User: What surface does this 63-residue minibinder cover on its target, a pyridoxamine 5'-phosphate oxidase N-terminal domain-containing protein from Oceanospirillaceae?

Target: MKAESVDLNAAAADFSVFVASFNSVILSTVNADGLPEASYAPCIQQDGCFYVYVSELASHTRNLLDRPQASLLFIEPETEARNLFARKRATLEISARNIERESQQWLVVLSAMETKLGNTVSVIRGLKDFHLLELKPRKATFVTGFGKAFELHGAQLKEISHISRR

Starting binder: MDEEALRRVLSMSPEEYRRFFKRLERKVKEIPKGRSLTIAEMAEGLKGDPIVLTIFKLIVKSI

Predicted structure:
């Protein structure tokens, strides 16, 4: 008997669509005391990285500038979940990098961010207490249901495998 | 933060909020090209309009 096989190509496509459906991300960062902090920020994706534009007033900004290893969570709303114990979600290990204000990359990303996230970006983009952080993923875990967990890794997360306890 | 202005902002309708937000956008667009400000400098420039200033402060503290 052939067990229901896991279609890795379909899972990889589903991961890309799922993550792309979000305009904000939940952040897990580490503060100066080594303690975890949960927060969120509006975000966009460009060329396999995520970008957030965050102020010096928020602790996650200093956390990421000083301790660039962090985790991202994208998770479906509870009201859309078929089962709360298996909510569709993606967890990403990332490294943060501060993008120089007014660099070519900064200008491209801020313009894309303004287009995608709206006029609040127009208000804050010129404030130099804000930092554009590139969040480059190294590894991701994607869960679509019970027994349907996948790991993505490698360059631009192109390699995918099914997570099995056996 | 101005408590009377905060009370006004927290109680305003979505339509009223959009009107004040557009006023904030216009003030931001008046900043000369090539110039960037700190949050404190922008707030100083807005102090003549307590409602707009309050909206600005809430935005920057939320992000």
């Amino acid at each position: 008997m052939k067990a229901e096989s896991v279609d890795l190509n379909a899972a990889a496509a589903d991961f890309s669509v799922f993550v792309a459906s979000f305009n904000s991300v939940i952040l897990s960062t580490v503060n100066a005391d080594g303690l975890p902090e949960a927060s969120y920020a509006p975000c966009i994706q460009q060329d396999g990285c995520f970008y957030v534009y965050v102020s010096e007033l928020a602790s996650h900004t200093r956390n990421l500038l000083d301790r660039p290893q962090a985790s991202l969570l994208f998770i479906e709303p509870e009201t859309e979940a078929r089962n709360l114990f298996a909510r569709k979600r993606a967890t990403l290990e990332i490294s943060a990098r501060n993008i120089e204000r007014e660099s070519q990359q900064w200008l491209v990303v801020l313009s894309a961010m303004e287009t995608k996230l709206g006029n609040t970006v127009s208000v804050i983009r010129g404030l130099k207490d804000f930092h554009l952080l590139e969040l480059k993923p190294r590894k991701a875990t994607f869960v679509t249901g019970f027994g349907k967990a996948f790991e993505l890794h490698g360059a631009q997360l192109k390699e995918i495998s099914h997570i099995s306890r056996r | 933060m101005d408590e009377e202005a905060l009370r006004r902002v927290l109680s305003m309708s979505p339509e009223e909020y959009r009107r004040f937000f557009k006023r904030l956008e216009r003030k931001v667009k008046e900043i000369p090209k090539g110039r960037s400000l700190t949050i404190a400098e922008m707030a100083e420039g807005l102090k003549g309009d307590p409602i707009v200033l309050t909206i600005f402060k809430l935005i920057v503290k939320s992000i």

Reply: It covers a target helix bearing Asn119 and Val123, the loop from Gly126 to Asp129, and nearby Phe130 and Leu57. All structures and binding changes here are computed predictions, not measurements. Each variant is compared with the reference, the best design so far.

User: Binder Lys57, in helix 4, has no steady target contact. In which direction does K57L push predicted binding?

Reply: Nowhere; it stays about level. Leucine makes no lasting contact either, which probably explains the indifference.

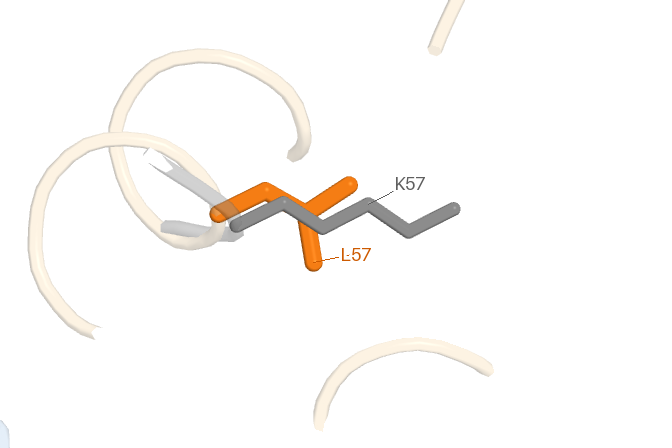
K57L, with no target residue near enough to draw; close-ups show old side chains in gray, new ones in orange and target residues in blue. These views use one predicted model apiece and draw its polar contacts as dashes; the text goes by what most predictions agree on, which may be fewer bonds.

User: Binder Glu41, in helix 3, grazes target Lys128. Weaker or stronger in the model: the binder with E41I?

Reply: Much weaker, with no reliable placement on the target. Losing a negative charge near the lysine may matter, though so light a contact hardly explains the drop.

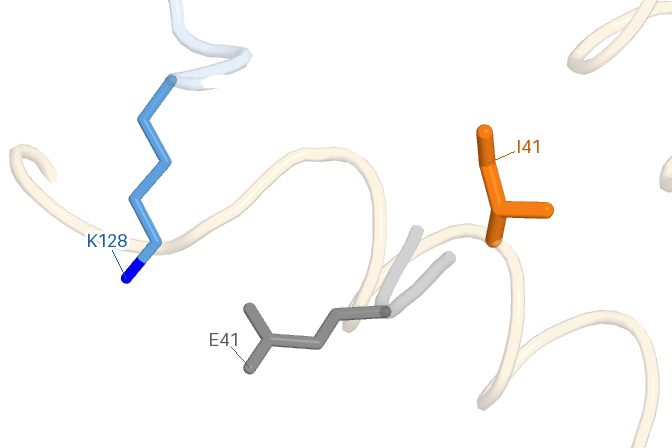
E41I overlaid on the earlier pose, beside target Lys128.

User: Binder Phe56, in helix 4, rests against target Val123 and Leu127. Determine whether predicted binding rises after F56V.

Reply: No, it falls. Valine loses both contacts, probably being too short to reach this hydrophobic patch. New contacts from binder Ile59, Val60 and Ile63 do not compensate.

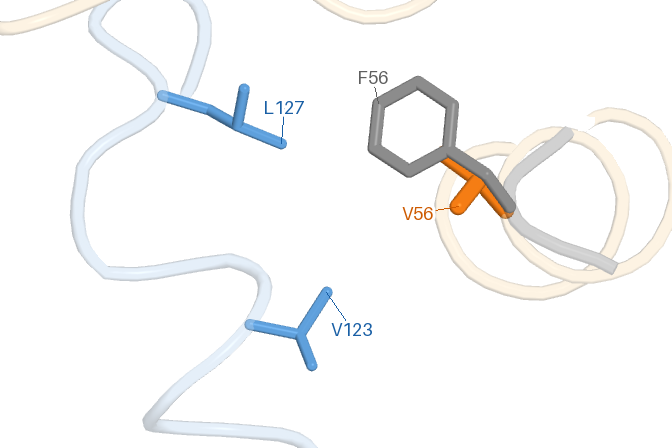
F56V with target Val123 and Leu127.

User: Binder Leu24, in helix 2, also sits against target Val123. Is L24R expected to keep, gain or lose binding?

Reply: Likely to lose a great deal, and no dependable pose emerges. A long, charged side chain presumably suits this nonpolar spot poorly.

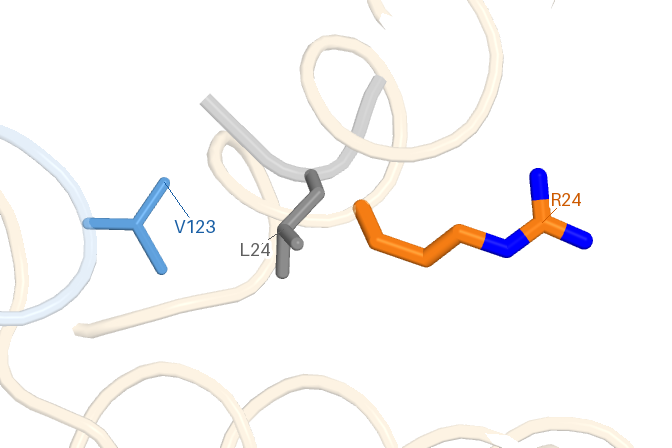
L24R overlaid on the earlier pose, beside target Val123.

User: Binder Ile39 contacts target Leu57, Asp129 and Phe130, and its backbone hydrogen-bonds to Asp129. Which way does I39L, paired with E41L at the glutamate near target Lys128, move predicted binding?

Reply: Sharply downward, leaving the pose uncertain. Either mutation could be responsible, though this is again a nonpolar replacement for Glu41.

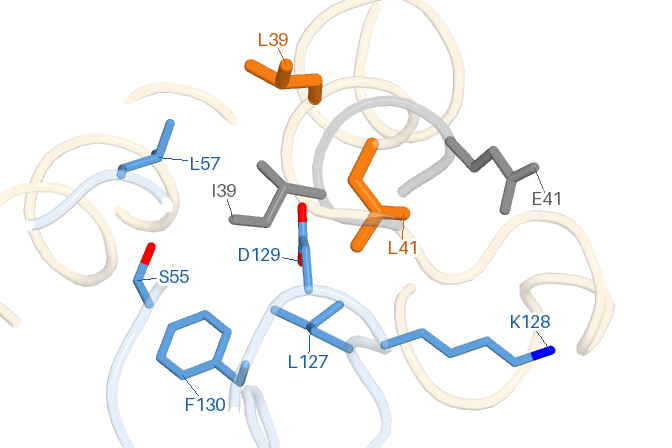
I39L and E41L with target Leu57, Lys128, Asp129 and Phe130.

User: Binder Leu37 forms backbone hydrogen bonds with target Gly126 and Lys128, while binder Val60 touches target Phe130. Is modelled binding weaker or stronger with L37K and V60T?

Reply: Neither. Lys37 keeps only the Lys128 bond. Thr60, similar to valine in shape, still meets Phe130 and adds a backbone hydrogen bond to target Ser55, while binder Ile63 gains contacts. Gains and losses may cancel.

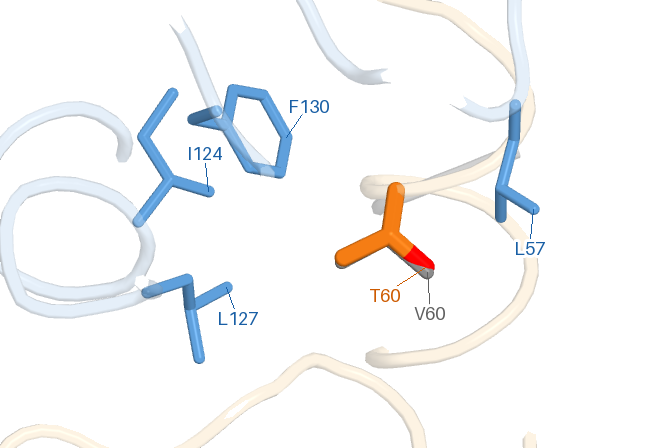
V60T with target Leu57, Ile124, Leu127 and Phe130.

User: Binder Glu25, in helix 2, lies against target Asn119 and hydrogen-bonds to it. Does predicted binding rise after E25L?

Reply: Yes, it rises, and this variant becomes the reference. Leucine gives up the hydrogen bond but keeps the packing. Plausibly, that bond did not repay the cost of partly burying a charge.

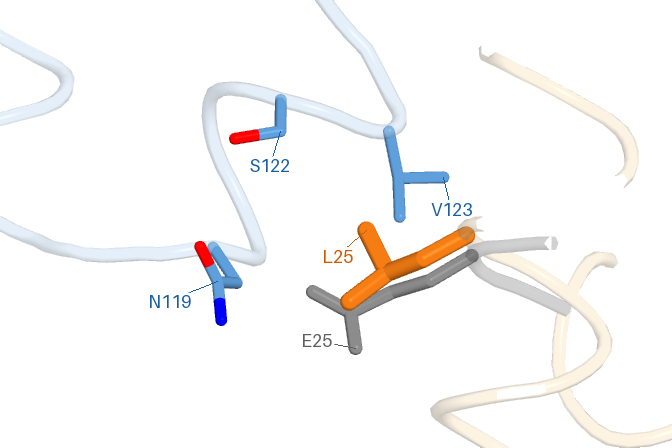
E25L with target Asn119, Ser122 and Val123.

User: Binder Val28 now brushes target Ser122 and Val123, and Ile39 still meets target Leu57, Asp129 and Phe130. Should V28P with I39L keep, gain or lose predicted binding?

Reply: Likely to lose heavily, with no trustworthy pose. Proline lacks the backbone NH that a helix relies on and may distort helix 2, but I39L could also contribute.

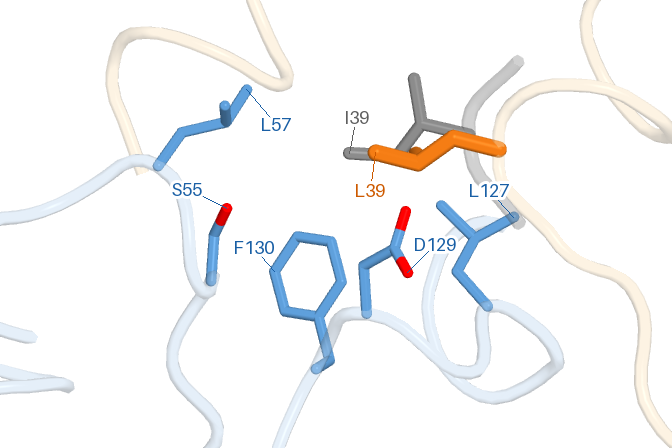
I39L with target Leu57, Asp129, Phe130 and their neighbours.

User: Where does predicted binding go when that same I39L joins L37F, at the binder residue whose backbone pairs with target Gly126 and Lys128?

Reply: Far downward. Phe37 keeps both bonds and packs against target Gly126 and Leu127. Leu39 retains target Leu57 and Asp129 but trades Phe130 for Leu127. Every variant with I39L fares badly, suggesting that isoleucine's branching fits better, although the mutation never appears alone.

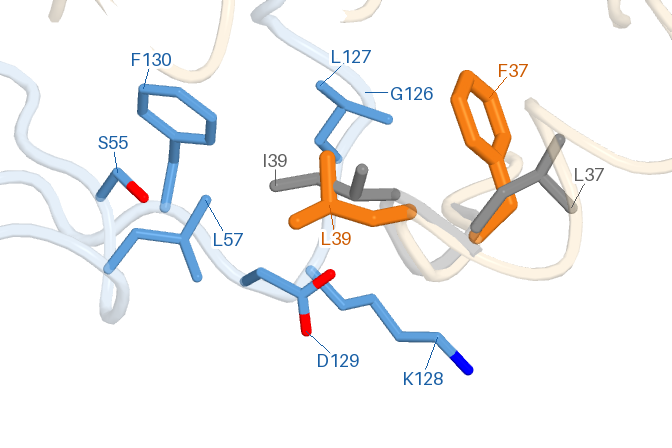
I39L and L37F with target Leu57, Gly126, Leu127, Asp129 and Phe130.

User: In this reference, binder Val60 only skims target Ile124 and Leu127. Weaker or stronger, as predicted, with V60L?

Reply: Weaker. Leucine reaches target Phe130, so the contacts alone do not explain the loss. Since threonine was tolerated alongside L37K, a compact side chain may fit best.

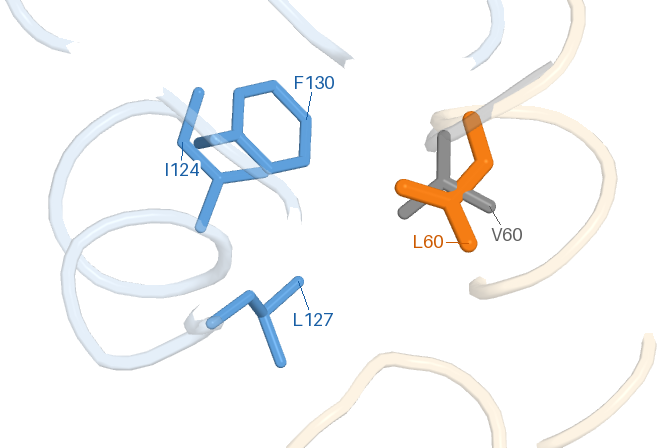
V60L with target Ile124, Leu127 and Phe130.

User: Binder Phe21, in helix 2, presses against target Asn119 and Val123. Determine whether computed binding rises after F21L.

Reply: No, it falls. Leucine only grazes those residues, suggesting that the broad ring is needed to cover this face of the target helix.

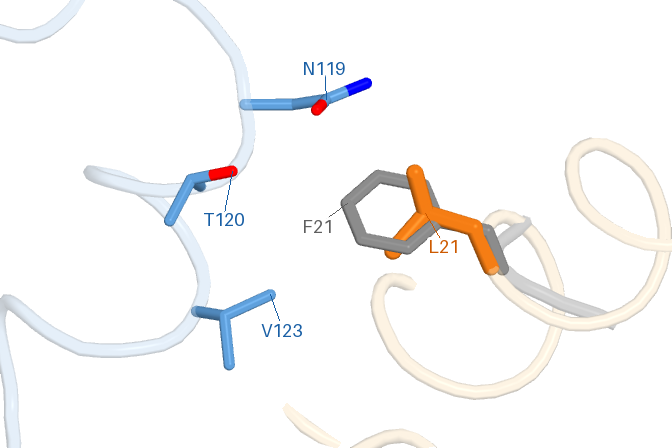
F21L with target Asn119, Thr120 and Val123.

User: Binder Thr38 leans on target Lys128, and binder Ile59 lightly touches target Thr120 and Ile124. Are T38S and I59A together expected to keep, gain or lose binding?

Reply: Likely to lose it in part. Ser38 still meets Lys128, and binder Glu41 gains a salt bridge to that lysine, but Ala59 loses touch with the target. Both mutations remove nonpolar surface, and either might account for the loss.

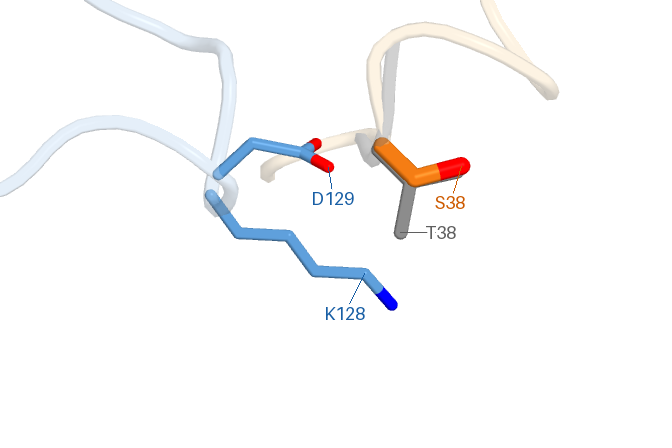
T38S with target Lys128 and Asp129.

User: Binder Phe20 has no steady target contact, and Ser36, in a binder loop, just reaches target Arg101, Gly126 and Lys128. In which direction do F20S and S36Y push predicted binding?

Reply: Upward, and both are carried into the new reference. Tyr36 packs against target Arg101, Glu102, Trp106, Gly126 and Lys128 and hydrogen-bonds to Glu102, while Ser20 stays off the target. A ring tipped with a hydroxyl suits this partly polar patch and is the likelier cause, though neither mutation is isolated.

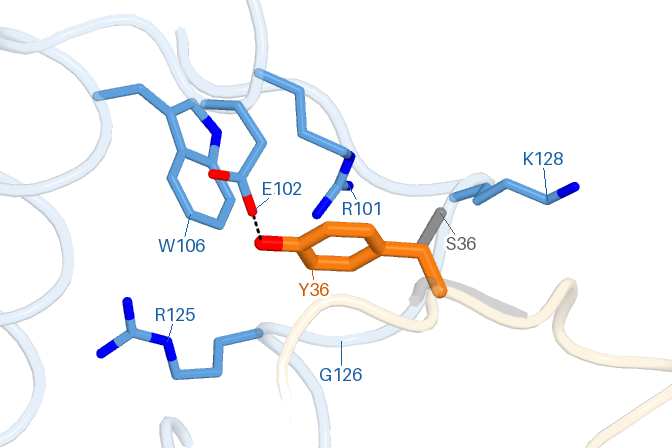
S36Y with target Arg101, Glu102, Trp106, Gly126 and Lys128.

User: Binder Leu24 contacts target Val123, and binder Leu25 contacts target Asn119. Is the predicted binding weaker or stronger with L24F and L25I?

Reply: Much weaker. Both keep their partners, but binder Phe21 loses target Val123. The extra bulk at 24 or the altered branching at 25 may disturb how helix 2 sits.

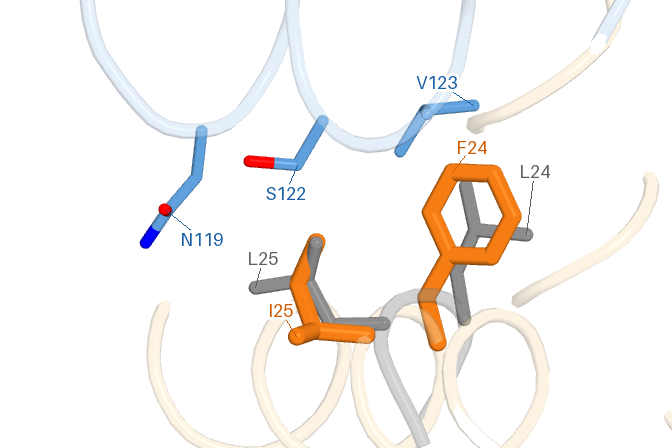
L25I and L24F with target Asn119, Ser122 and Val123.

User: Binder Ser20 makes no lasting target contact. Does modelled binding rise after S20N?

Reply: No, it stays essentially flat. Asparagine also remains off the target, so either polar residue seems acceptable.

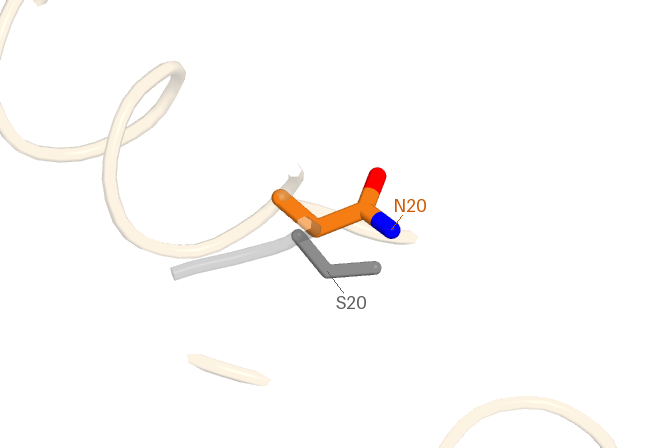
S20N, with no target residue near enough to draw.

User: Binder Ala40 has no steady target contact, while the terminal Ile63 rests on target Ile124. Is the variant with A40R and I63L expected to keep, gain or lose binding?

Reply: Likely to keep it. Arg40 finds no stable partner, and Leu63 adds target Pro42 and Phe130 while retaining Ile124. Contacts at a chain end may be too loose to add much.

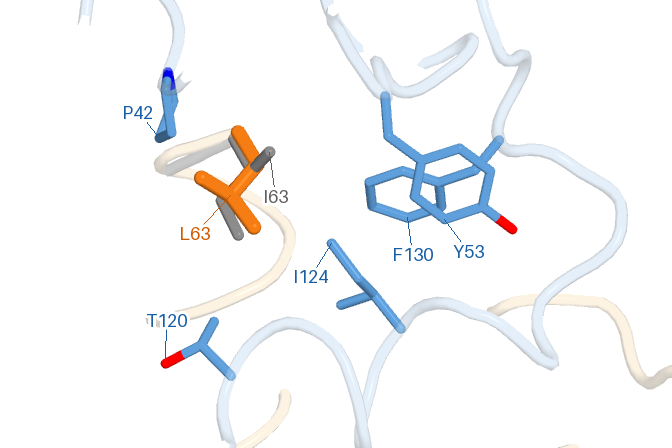
I63L with target Pro42, Ile124, Phe130 and their neighbours.

User: Binder Glu4, in helix 1, lacks any steady target contact. Which way does E4R push predicted binding?

Reply: Neither way, to any real extent. Arginine makes no lasting contact either, so the charge reversal is probably too remote to matter.

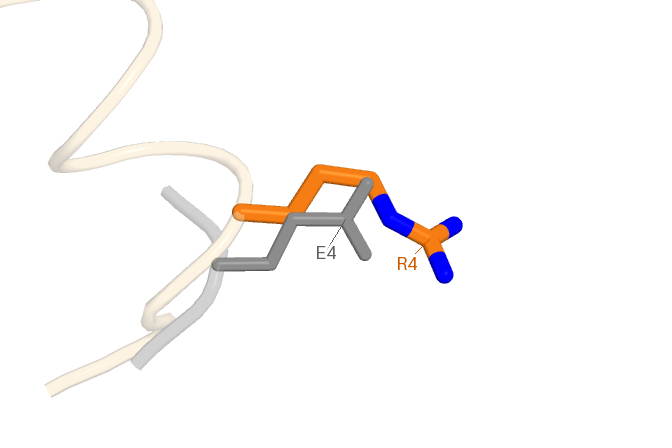
E4R, with no target residue near enough to draw.

User: Which design comes out best overall?

Reply: The one carrying E25L, F20S and S36Y. It has a confidently modelled interface and is predicted to bind far better than the start.

Final binder: MDEEALRRVLSMSPEEYRRSFKRLLRKVKEIPKGRYLTIAEMAEGLKGDPIVLTIFKLIVKSI

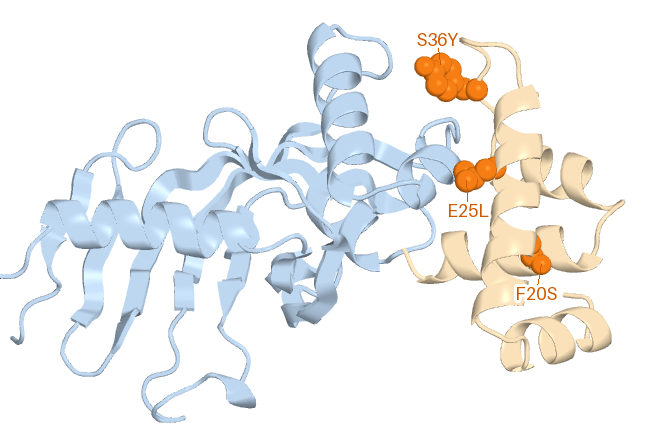
The final complex, with the target pale blue, the binder pale orange and side chains that differ from the start as orange spheres.

User: What does this target want from a binder?

Reply: The predictions favor hydrophobic cover over target Asn119, Val123 and Leu127, with aromatic rings at binder positions 21 and 56 and leucines at 24 and 25. Along the target loop, they favor backbone hydrogen bonds from binder 37 and 39, apparently with isoleucine at 39, and a tyrosine at 36 reaching target Glu102 and Trp106. They also favor keeping binder Glu41 near target Lys128, and a compact residue at 60.

On the binder, they argue against shrinking either ring at 21 or 56, putting arginine at 24, making 41 nonpolar and, less certainly, placing proline in helix 2 or trimming 38 and 59 together. Positions 4, 20 and 57 appear tolerant, and extra contacts alone do not guarantee better predicted binding.